A nanobody against a CHP02436-containing protein from Gemmatimonadaceae

The target, a CHP02436-containing protein or possibly one domain of it: MATGDFRDLIVWQRSQELLREVYRLNRQLPPEERYEMGSQLRRAAGSVSSNIAEGHSSAYRKVFLAQLSSAHASLKEVDNHLISAVTVGHLYPEDVADALALSDEVSRMLRVMRRKLGG

The starting nanobody, numbered sequentially along the chain: QVQLQESGGGLVQAGDSLRLSCAASGRLPSVIYFGWFRQAPGKEREFVAGIFIRPGATHYADFVKGRFTISRDNVKNTVYLQMNSLKPEDTAVYYCAALVTKRRSGRFRSQYYWGQGTQVTVSS

Here is the predicted structure of the unmutated complex.
């Protein structure tokens, strides 16, 4: 089994910080969007960390690589929702700045991890 | 720190075009977003246009109605505001702003840095 717990992965820890920011921003969305755009945003952010955790628990390098790619895709979905919220006037750029910075950190770590696994 | 210098303002007639430039320098990798804002005498500063550094997505205030375009040159670290079909109502000081994020005490904090502004005056 992989040595260490997925909870020790810095990338997983940063994805949890991103999830916390997403939930904070959800409370700032207009009421009608909290269960529409907000629900999609929360689901995408949760998928980032769950894909990392599931992939880390795999016995197979290629499965881990695939899960990290899925995590990256979910991360881009998060970026899209954050930018869309600004575009349509639901949030200001300063509201989403921290989440976008966290997303960029996670993206860089995912890229490094995938490279180390031969991806 | 990020430093911003606007240029390209001036006096023009209604219907004319003008291009504003914002030269950015300093610790640019921390910048997430650039915006143009304006302030007419006796009024509050208002948003005009903005651009996210990644992936280059743009957005505009409703009053722009397709007349203005924000763009960025990564090589020159310069942000532009192309203003077409100018109206007297567009008369204002135009400010460039950069939204910077830094990690402090384990958390990101974001803050705007502002240029000095450039005057745009549109006469009938």
């Amino acid at each position: 089994m992989a040595t260490g717990d997925f909870r020790d992965l810095i990338v997983w820890q940063r994805s949890q910080e991103l999830l916390r920011e997403v939930y904070r921003l959800n409370r700032q969305l207009p009421p009608e969007e909290r269960y529409e755009m907000g629900s999609q945003l929360r689901r995408a952010a949760g998928s980032v960390s769950s894909n990392i955790a599931e992939g880390h628990s795999s016995a197979y390098r290629k499965v881990f690589l695939a899960q990290l790619s899925s995590a990256h895709a979910s991360l881009k979905e998060v970026d899209n929702h954050l930018i869309s919220a600004v575009t349509v006037g639901h949030l200001y750029p300063e509201d989403v700045a921290d989440a976008l910075a966290l997303s960029d950190e996670v993206s860089r770590m995912l890229r490094v991890m995938r490279r180390k696994l031969g991806g | 720190q990020v430093q911003l210098q606007e240029s390209g303002g001036g006096l023009v007639q209604a219907g004319d075009s003008l291009r504003l430039s914002c030269a950015a320098s300093g610790r640019l990798p921390s910048v997430i977003y650039f915006g143009w804002f304006r302030q007419a005498p006796g009024k509050e500063r208002e948003f005009v246009a903005g651009i996210f550094i990644r992936p280059g997505a743009t957005h505009y205030a409703d009053f722009v109605k397709g007349r203005f375009t924000i763009s960025r040159d990564n090589v020159k670290n310069t942000v532009y505001l192309q203003m077409n079909s100018l109206k007297p109502e567009d008369t204002a000081v135009y400010y460039c702003a950069a939204l910077v994020t830094k990690r402090r005490s384990g958390r990101f904090r974001s803050q705007y840095y502002w240029g000095q502004g450039t005057q745009v005056t549109v006469s009938s």

All structures and binding outcomes here were computed, not measured.

The first mutant, Phe52→Val + Ser110→Arg, was predicted to weaken binding greatly, and the starting design was kept. In CDR2, Phe52 had rested on a hydrophobic patch of the target formed by Ile83, Val86, Pro93, Val96 and Leu100, while Ser110 in CDR3 only grazed the target. The mutant could not be placed reliably. Valine may have been too small to cover the patch, although the arginine could also have been responsible.

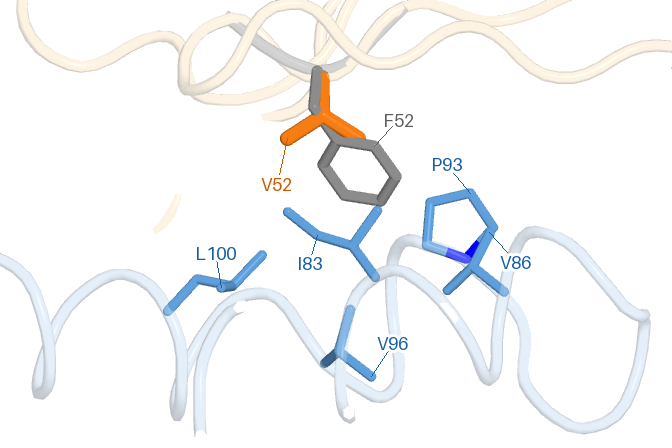
Phe52→Val overlaid on the earlier pose, with the old side chain gray, the new one orange and target Ile83, Val86, Pro93, Val96 and Leu100 blue. These views use one predicted model apiece and draw its polar contacts as dashes; the text goes by what most predictions agree on, which may be fewer bonds.

Ile32→Val + Pro55→Asn left predicted binding about the same and was not retained. In CDR1, Ile32 had brushed target Leu100, whereas valine sat against Ala97 and Ala101. Asn55 in CDR2 met target Ile83 as proline had. The binder's Arg54 gained a salt bridge to target Asp79 and a hydrogen bond to Ser103, but its Phe52, His59 and Thr101 lost some packing, so gains and losses may have cancelled.

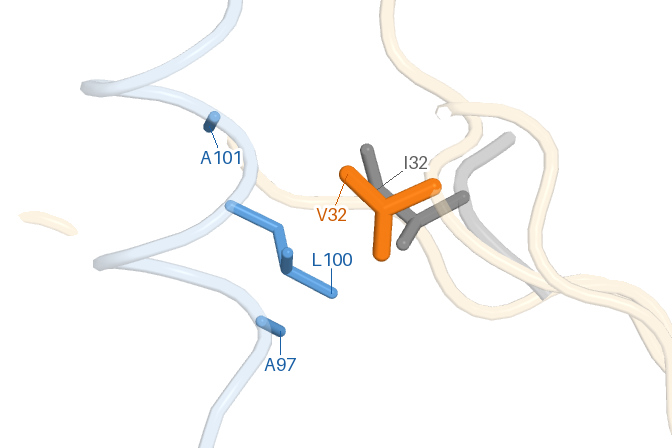
Ile32→Val beside target Ala97, Leu100 and Ala101.

Ser110→Trp was predicted to boost binding and became the best design so far. Serine had scarcely reached target Glu94, Ala97 and Asp98, but tryptophan lay against Glu94. Its broad ring probably filled unused space, since even a glutamate offers nonpolar carbons to pack against. The gain came despite the binder's Arg54 now lying near the similarly charged target Lys76.

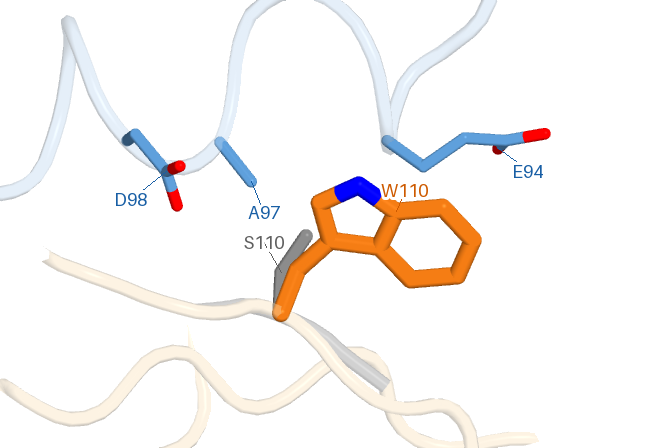
Ser110→Trp with target Glu94, Ala97 and Asp98.

Phe52→Trp + Pro55→Phe + Phe108→Tyr was superior by the score, and all three swaps were carried forward. Trp52 stayed on the hydrophobic patch, picking up target Pro93 and giving up Ile83. Phe55 kept proline's contact with target Ile83 and extended to Asp79 and Leu100. In CDR3, Tyr108 preserved the packing on target Asp98, Ala101 and Leu102, and its added hydroxyl allowed a hydrogen bond to Glu105, although the binder's Arg103 lost its salt bridge to that glutamate. Wider coverage and the new bond were both plausible benefits, but no swap could be credited individually.

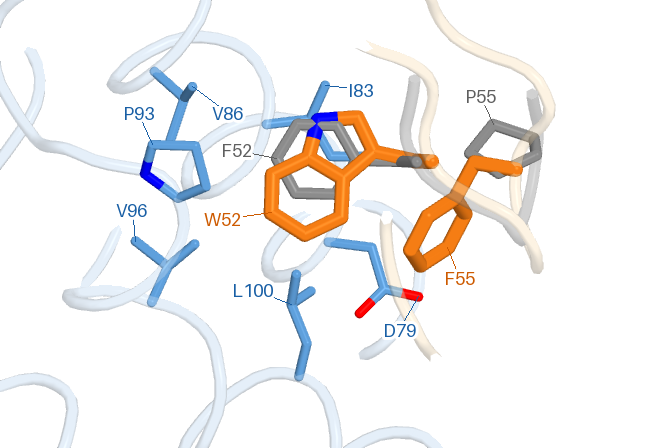
Phe52→Trp and Pro55→Phe with target Asp79, Ile83, Val86, Pro93, Val96 and Leu100.

With Gly106→His, predicted binding was essentially unchanged, and glycine stayed. Both residues made only glancing contact with target Glu17, suggesting that this CDR3 position lay at the edge of the interface.

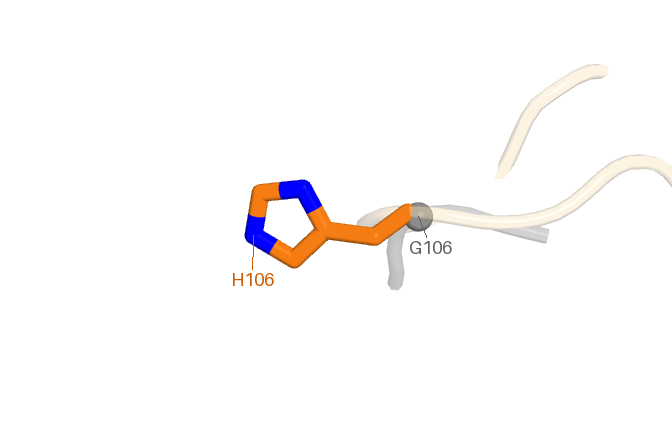
Gly106→His, with no target residue near enough to be drawn.

Tyr33→Phe + Arg54→Asn + His59→Thr was predicted to diminish binding and was set aside. Arg54 had formed salt bridges with target Asp79 and Asp104, whereas the shorter, neutral asparagine hardly reached Asp104. Phe33 in CDR1 still lay on target Pro93, and Thr59 in CDR2 kept target Val86 but lost Thr87. The binder's Trp52 picked up target Ile83. Losing the charge pairing seemed the likeliest cause, though it was not isolated.

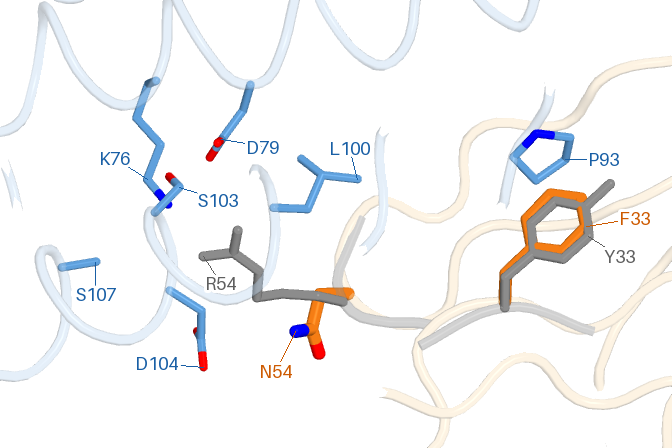
Arg54→Asn and Tyr33→Phe with target residues including Asp79, Pro93 and Asp104.

Trp52→Tyr + Trp110→Leu + Tyr112→Leu was far inferior by the score and gave no dependable pose. Trp52 had covered the hydrophobic patch, Trp110 had rested on target Glu94 and Ala97, and Tyr112 in CDR3 had both packed against Glu94 and hydrogen-bonded to it. Each replacement was smaller, and leucine could not supply that bond, so several supports may have gone at once.

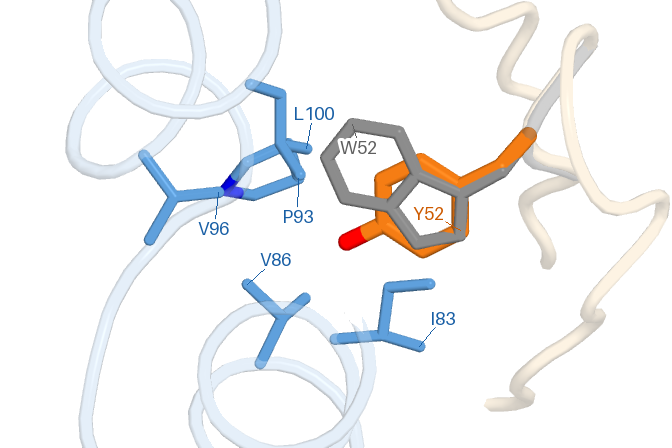
Trp52→Tyr overlaid on the earlier pose, with target Ile83, Val86, Pro93, Val96 and Leu100.

The swap Leu99→Ser was predicted to weaken binding sharply, and leucine was kept. This CDR3 residue had nestled against target Pro93, Glu94 and Ala97, and with serine the model found no convincing complex. As the only change, it pointed to a need for hydrophobic bulk here, whether to fill the interface or to support the loop.

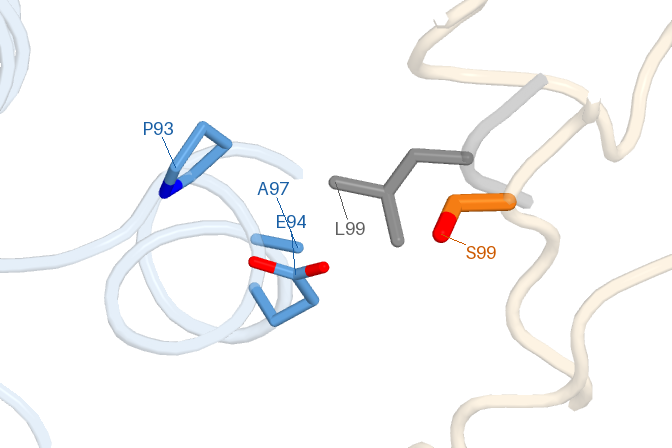
Leu99→Ser with target Pro93, Glu94 and Ala97.

For Phe55→Leu + His59→Ile + Tyr112→Val, the prediction was greatly diminished binding, and the mutant was dropped. Phe55 had contacted target Asp79, Ile83 and Leu100, and His59 had contacted Val86 and Thr87. No reliable pose showed what the replacements did. Valine could not reproduce Tyr112's hydrogen bond to target Glu94, which was one possible explanation.

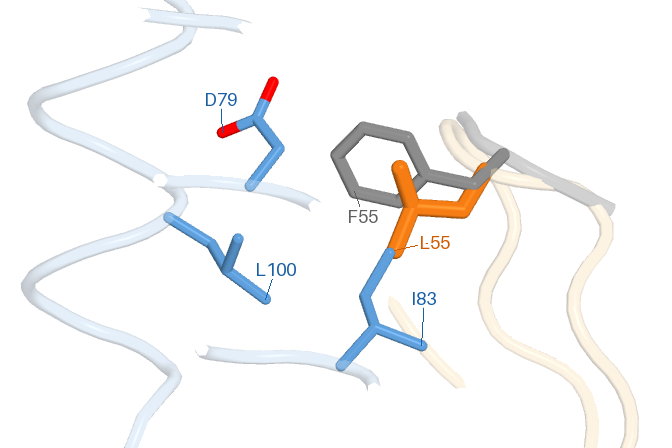
Phe55→Leu overlaid on the earlier pose, with target Asp79, Ile83 and Leu100.

Gly106→Leu + Tyr112→Phe scored far below the best design so far, and its placement was uncertain. Gly106 had only skimmed target Glu17 and had already tolerated histidine. Phenylalanine kept the ring at 112 but lacked the hydroxyl for bonding to target Glu94. That made the missing polar group the stronger suspect, although leucine might have disturbed the loop.

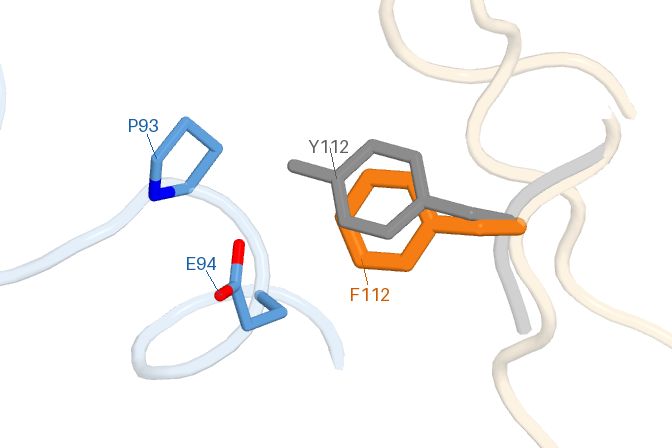
Tyr112→Phe overlaid on the earlier pose, with target Pro93 and Glu94.

Arg54→Lys + Tyr112→Arg made little difference to predicted binding and was not adopted. Lys54 kept the salt bridge to target Asp104, lost the one to Asp79 and sat near the positive Lys76. Arg112 still packed against target Glu94 and replaced the hydrogen bond with a salt bridge. The binder's Trp110 also gained hydrogen bonds involving backbone atoms, with target Glu94 and Asp98. Position 112 thus appeared to need a polar partner for Glu94 more than an aromatic ring.

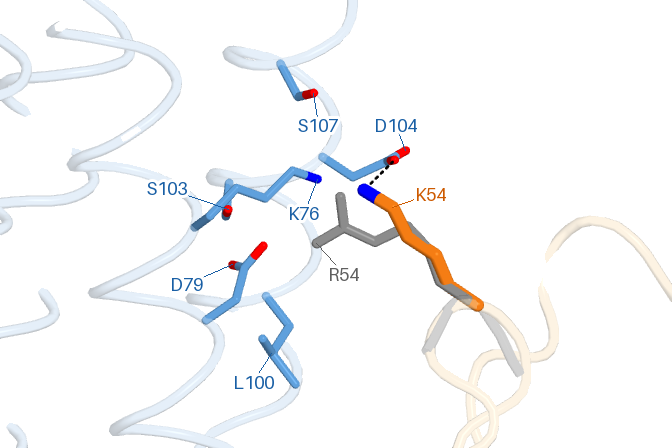
Arg54→Lys with target residues including Lys76, Asp79 and Asp104.

Phe55→Gln + Thr101→Ser was predicted to strengthen binding and took over as the best design so far. Gln55 touched only target Ile83, giving up phenylalanine's contacts with Asp79 and Leu100. In CDR3, Ser101 kept threonine's packing on target Ala97 and added a hydrogen bond to Asp98. The binder's Trp110 also engaged Asp98, through packing and a backbone hydrogen bond, while Trp52 gained target Ile83 and His59 lost Val86. A closer fit around Asp98 may have explained the gain, though the swaps were not separated. A ring at 55 was evidently dispensable.

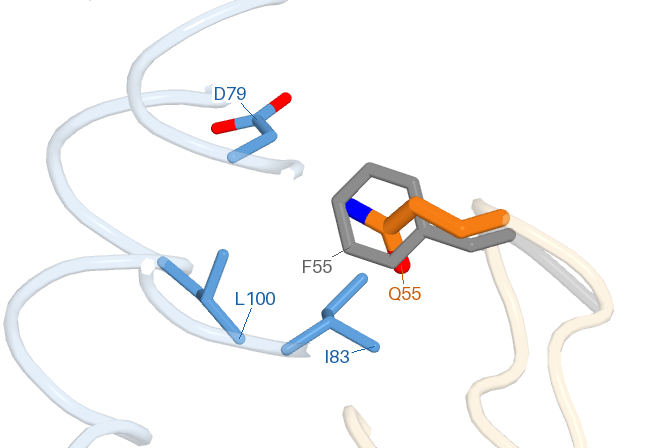
Phe55→Gln with target Asp79, Ile83 and Leu100.

Tyr33→Leu + Arg54→Gly + Arg103→Lys was much inferior by the score and was discarded. Leu33 largely lost tyrosine's contact with target Pro93. Gly54 made no consistent contact, giving up the salt bridges to target Asp79 and Asp104. In CDR3, Arg103 had paired with target Glu17 and packed against Arg14. Lysine paired with Glu105 instead and lost that packing while staying near Arg14's positive charge. Removing the charge at 54 again accompanied a decline, but any of the swaps could have contributed.

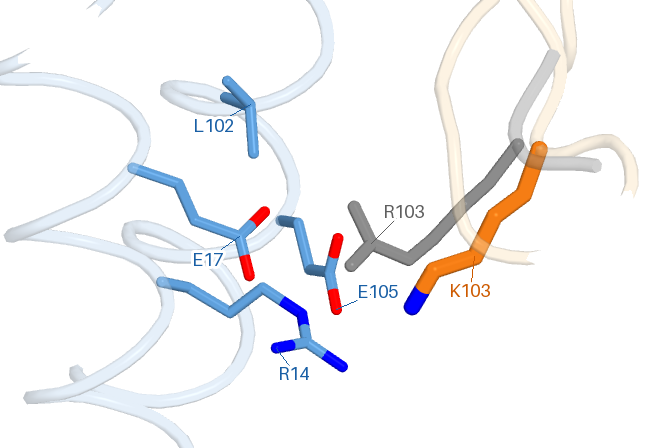
Arg103→Lys with target Arg14, Glu17, Leu102 and Glu105.

Pro29→Asp + Tyr33→Asp + Trp52→Phe was predicted to diminish binding severely, leaving no trustworthy pose and no change to the best design so far. Pro29 in CDR1 had made no lasting contact, Tyr33 had rested on target Pro93, and Trp52 had spanned the hydrophobic patch. Phenylalanine had served at 52 in earlier designs, so suspicion fell more on the aspartates. Asp33 in particular would have put a charge against nonpolar Pro93, close to the acidic Glu94.

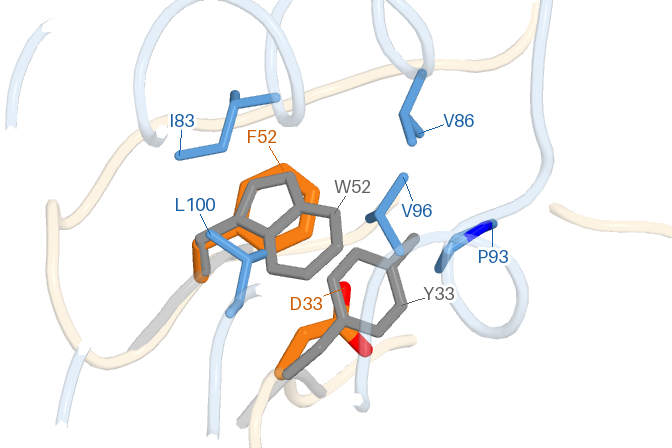
Trp52→Phe and Tyr33→Asp overlaid on the earlier pose, with target Ile83, Val86, Pro93, Val96 and Leu100.

Tyr108→Asp brought a large predicted weakening of binding, so tyrosine stayed. The ring had lain across target Asp98, Ala101 and Leu102, with a hydrogen bond to Glu105, whereas aspartate held no stable contact. The binder's Ser101 and Trp110 also lost their hydrogen bonds to Asp98, and Arg103 lost its packing on target Arg14. A short, negative side chain probably failed to cover this surface and was repelled by its acidic residues, loosening the surrounding loop.

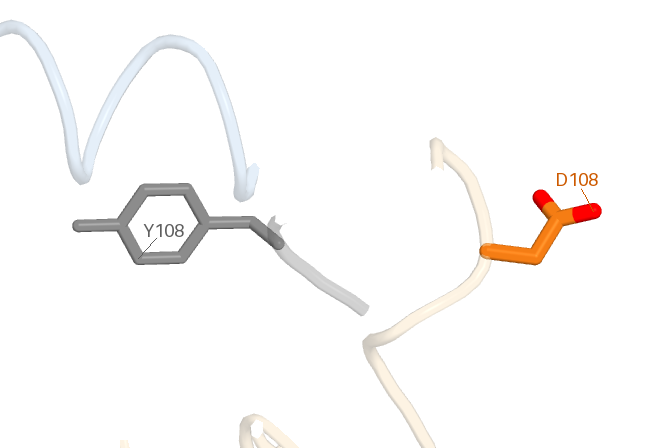
Tyr108→Asp with the old binder overlaid on the new pose and no target residue near enough to be drawn.

Arg54→Lys on its own was about level by the score, and arginine was retained. Lysine kept the packing and salt bridge with target Asp104, losing both the bridge to Asp79 and the unfavorable proximity to Lys76. Either positive residue seemed sufficient, provided it reached Asp104.

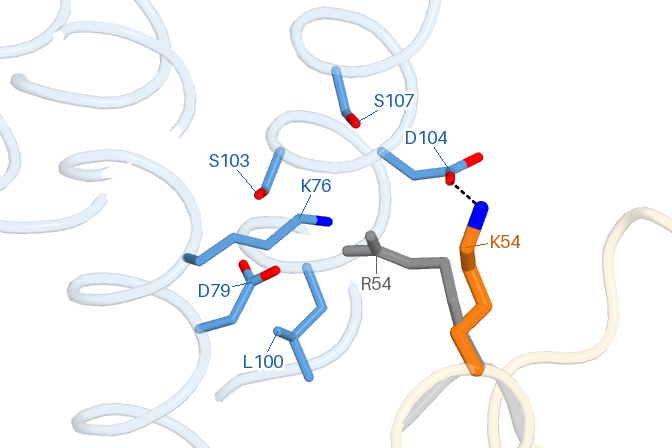
Arg54→Lys among target residues including Lys76, Asp79 and Asp104.

Ile32→Leu + Tyr108→Arg + Tyr112→Leu was predicted to weaken binding greatly and was not kept. Ile32 had only brushed target Ala97, but the other swaps removed Tyr108's ring from target Ala101 and Leu102 and Tyr112's hydrogen bond from Glu94. Without a credible pose, it remained unclear whether arginine could have suited the acidic residues near the binder's position 108.

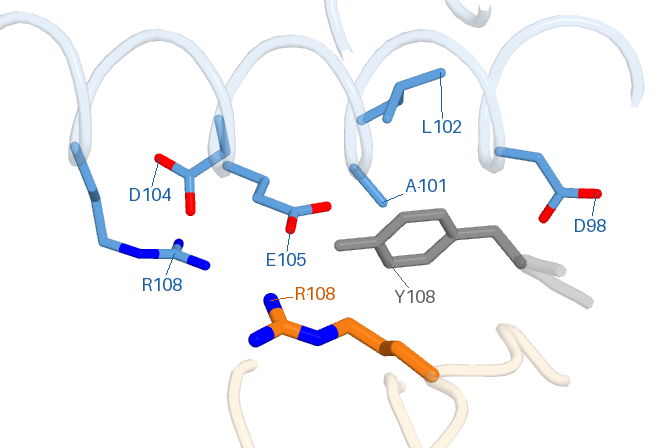
Binder Tyr108→Arg overlaid on the earlier pose, with target Asp98, Ala101, Leu102, Asp104, Glu105 and the target's own Arg108.

The best design overall carried Phe52→Trp + Pro55→Gln + Thr101→Ser + Phe108→Tyr + Ser110→Trp. It was far superior to the start by the score, and its interface was modelled with confidence.

Its sequence: QVQLQESGGGLVQAGDSLRLSCAASGRLPSVIYFGWFRQAPGKEREFVAGIWIRQGATHYADFVKGRFTISRDNVKNTVYLQMNSLKPEDTAVYYCAALVSKRRSGRYRWQYYWGQGTQVTVSS

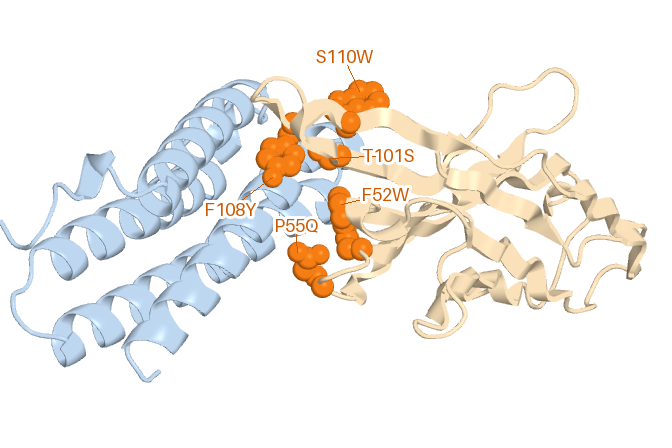
The final complex, with the target pale blue, the binder pale orange and side chains that differ from the start shown as orange spheres.

On this helical target, the predictions favored nonpolar coverage combined with partners for the surrounding acidic residues. The clearest evidence, from single swaps, supported leucine at binder position 99 against target Pro93 and Ala97, tryptophan at 110 against Glu94, and a ring at 108 over Ala101 and Leu102, where tyrosine also bonded to Glu105. Combined swaps suggested a large aromatic residue at 52 for the patch from target Ile83 to Leu100, and a ring at 33 for Pro93. They also favored arginine or lysine at 54 for target Asp104, tyrosine or arginine at 112 for Glu94, and possibly serine at 101 for Asp98. The binder's Arg103 paired with target Glu17 but was never tested alone, while positions 55 and 106 allowed some variety. The predictions argued against serine at 99 and aspartate at 108 and, less directly, against aspartate at 33, an uncharged residue at 54 or a purely nonpolar side chain at 112.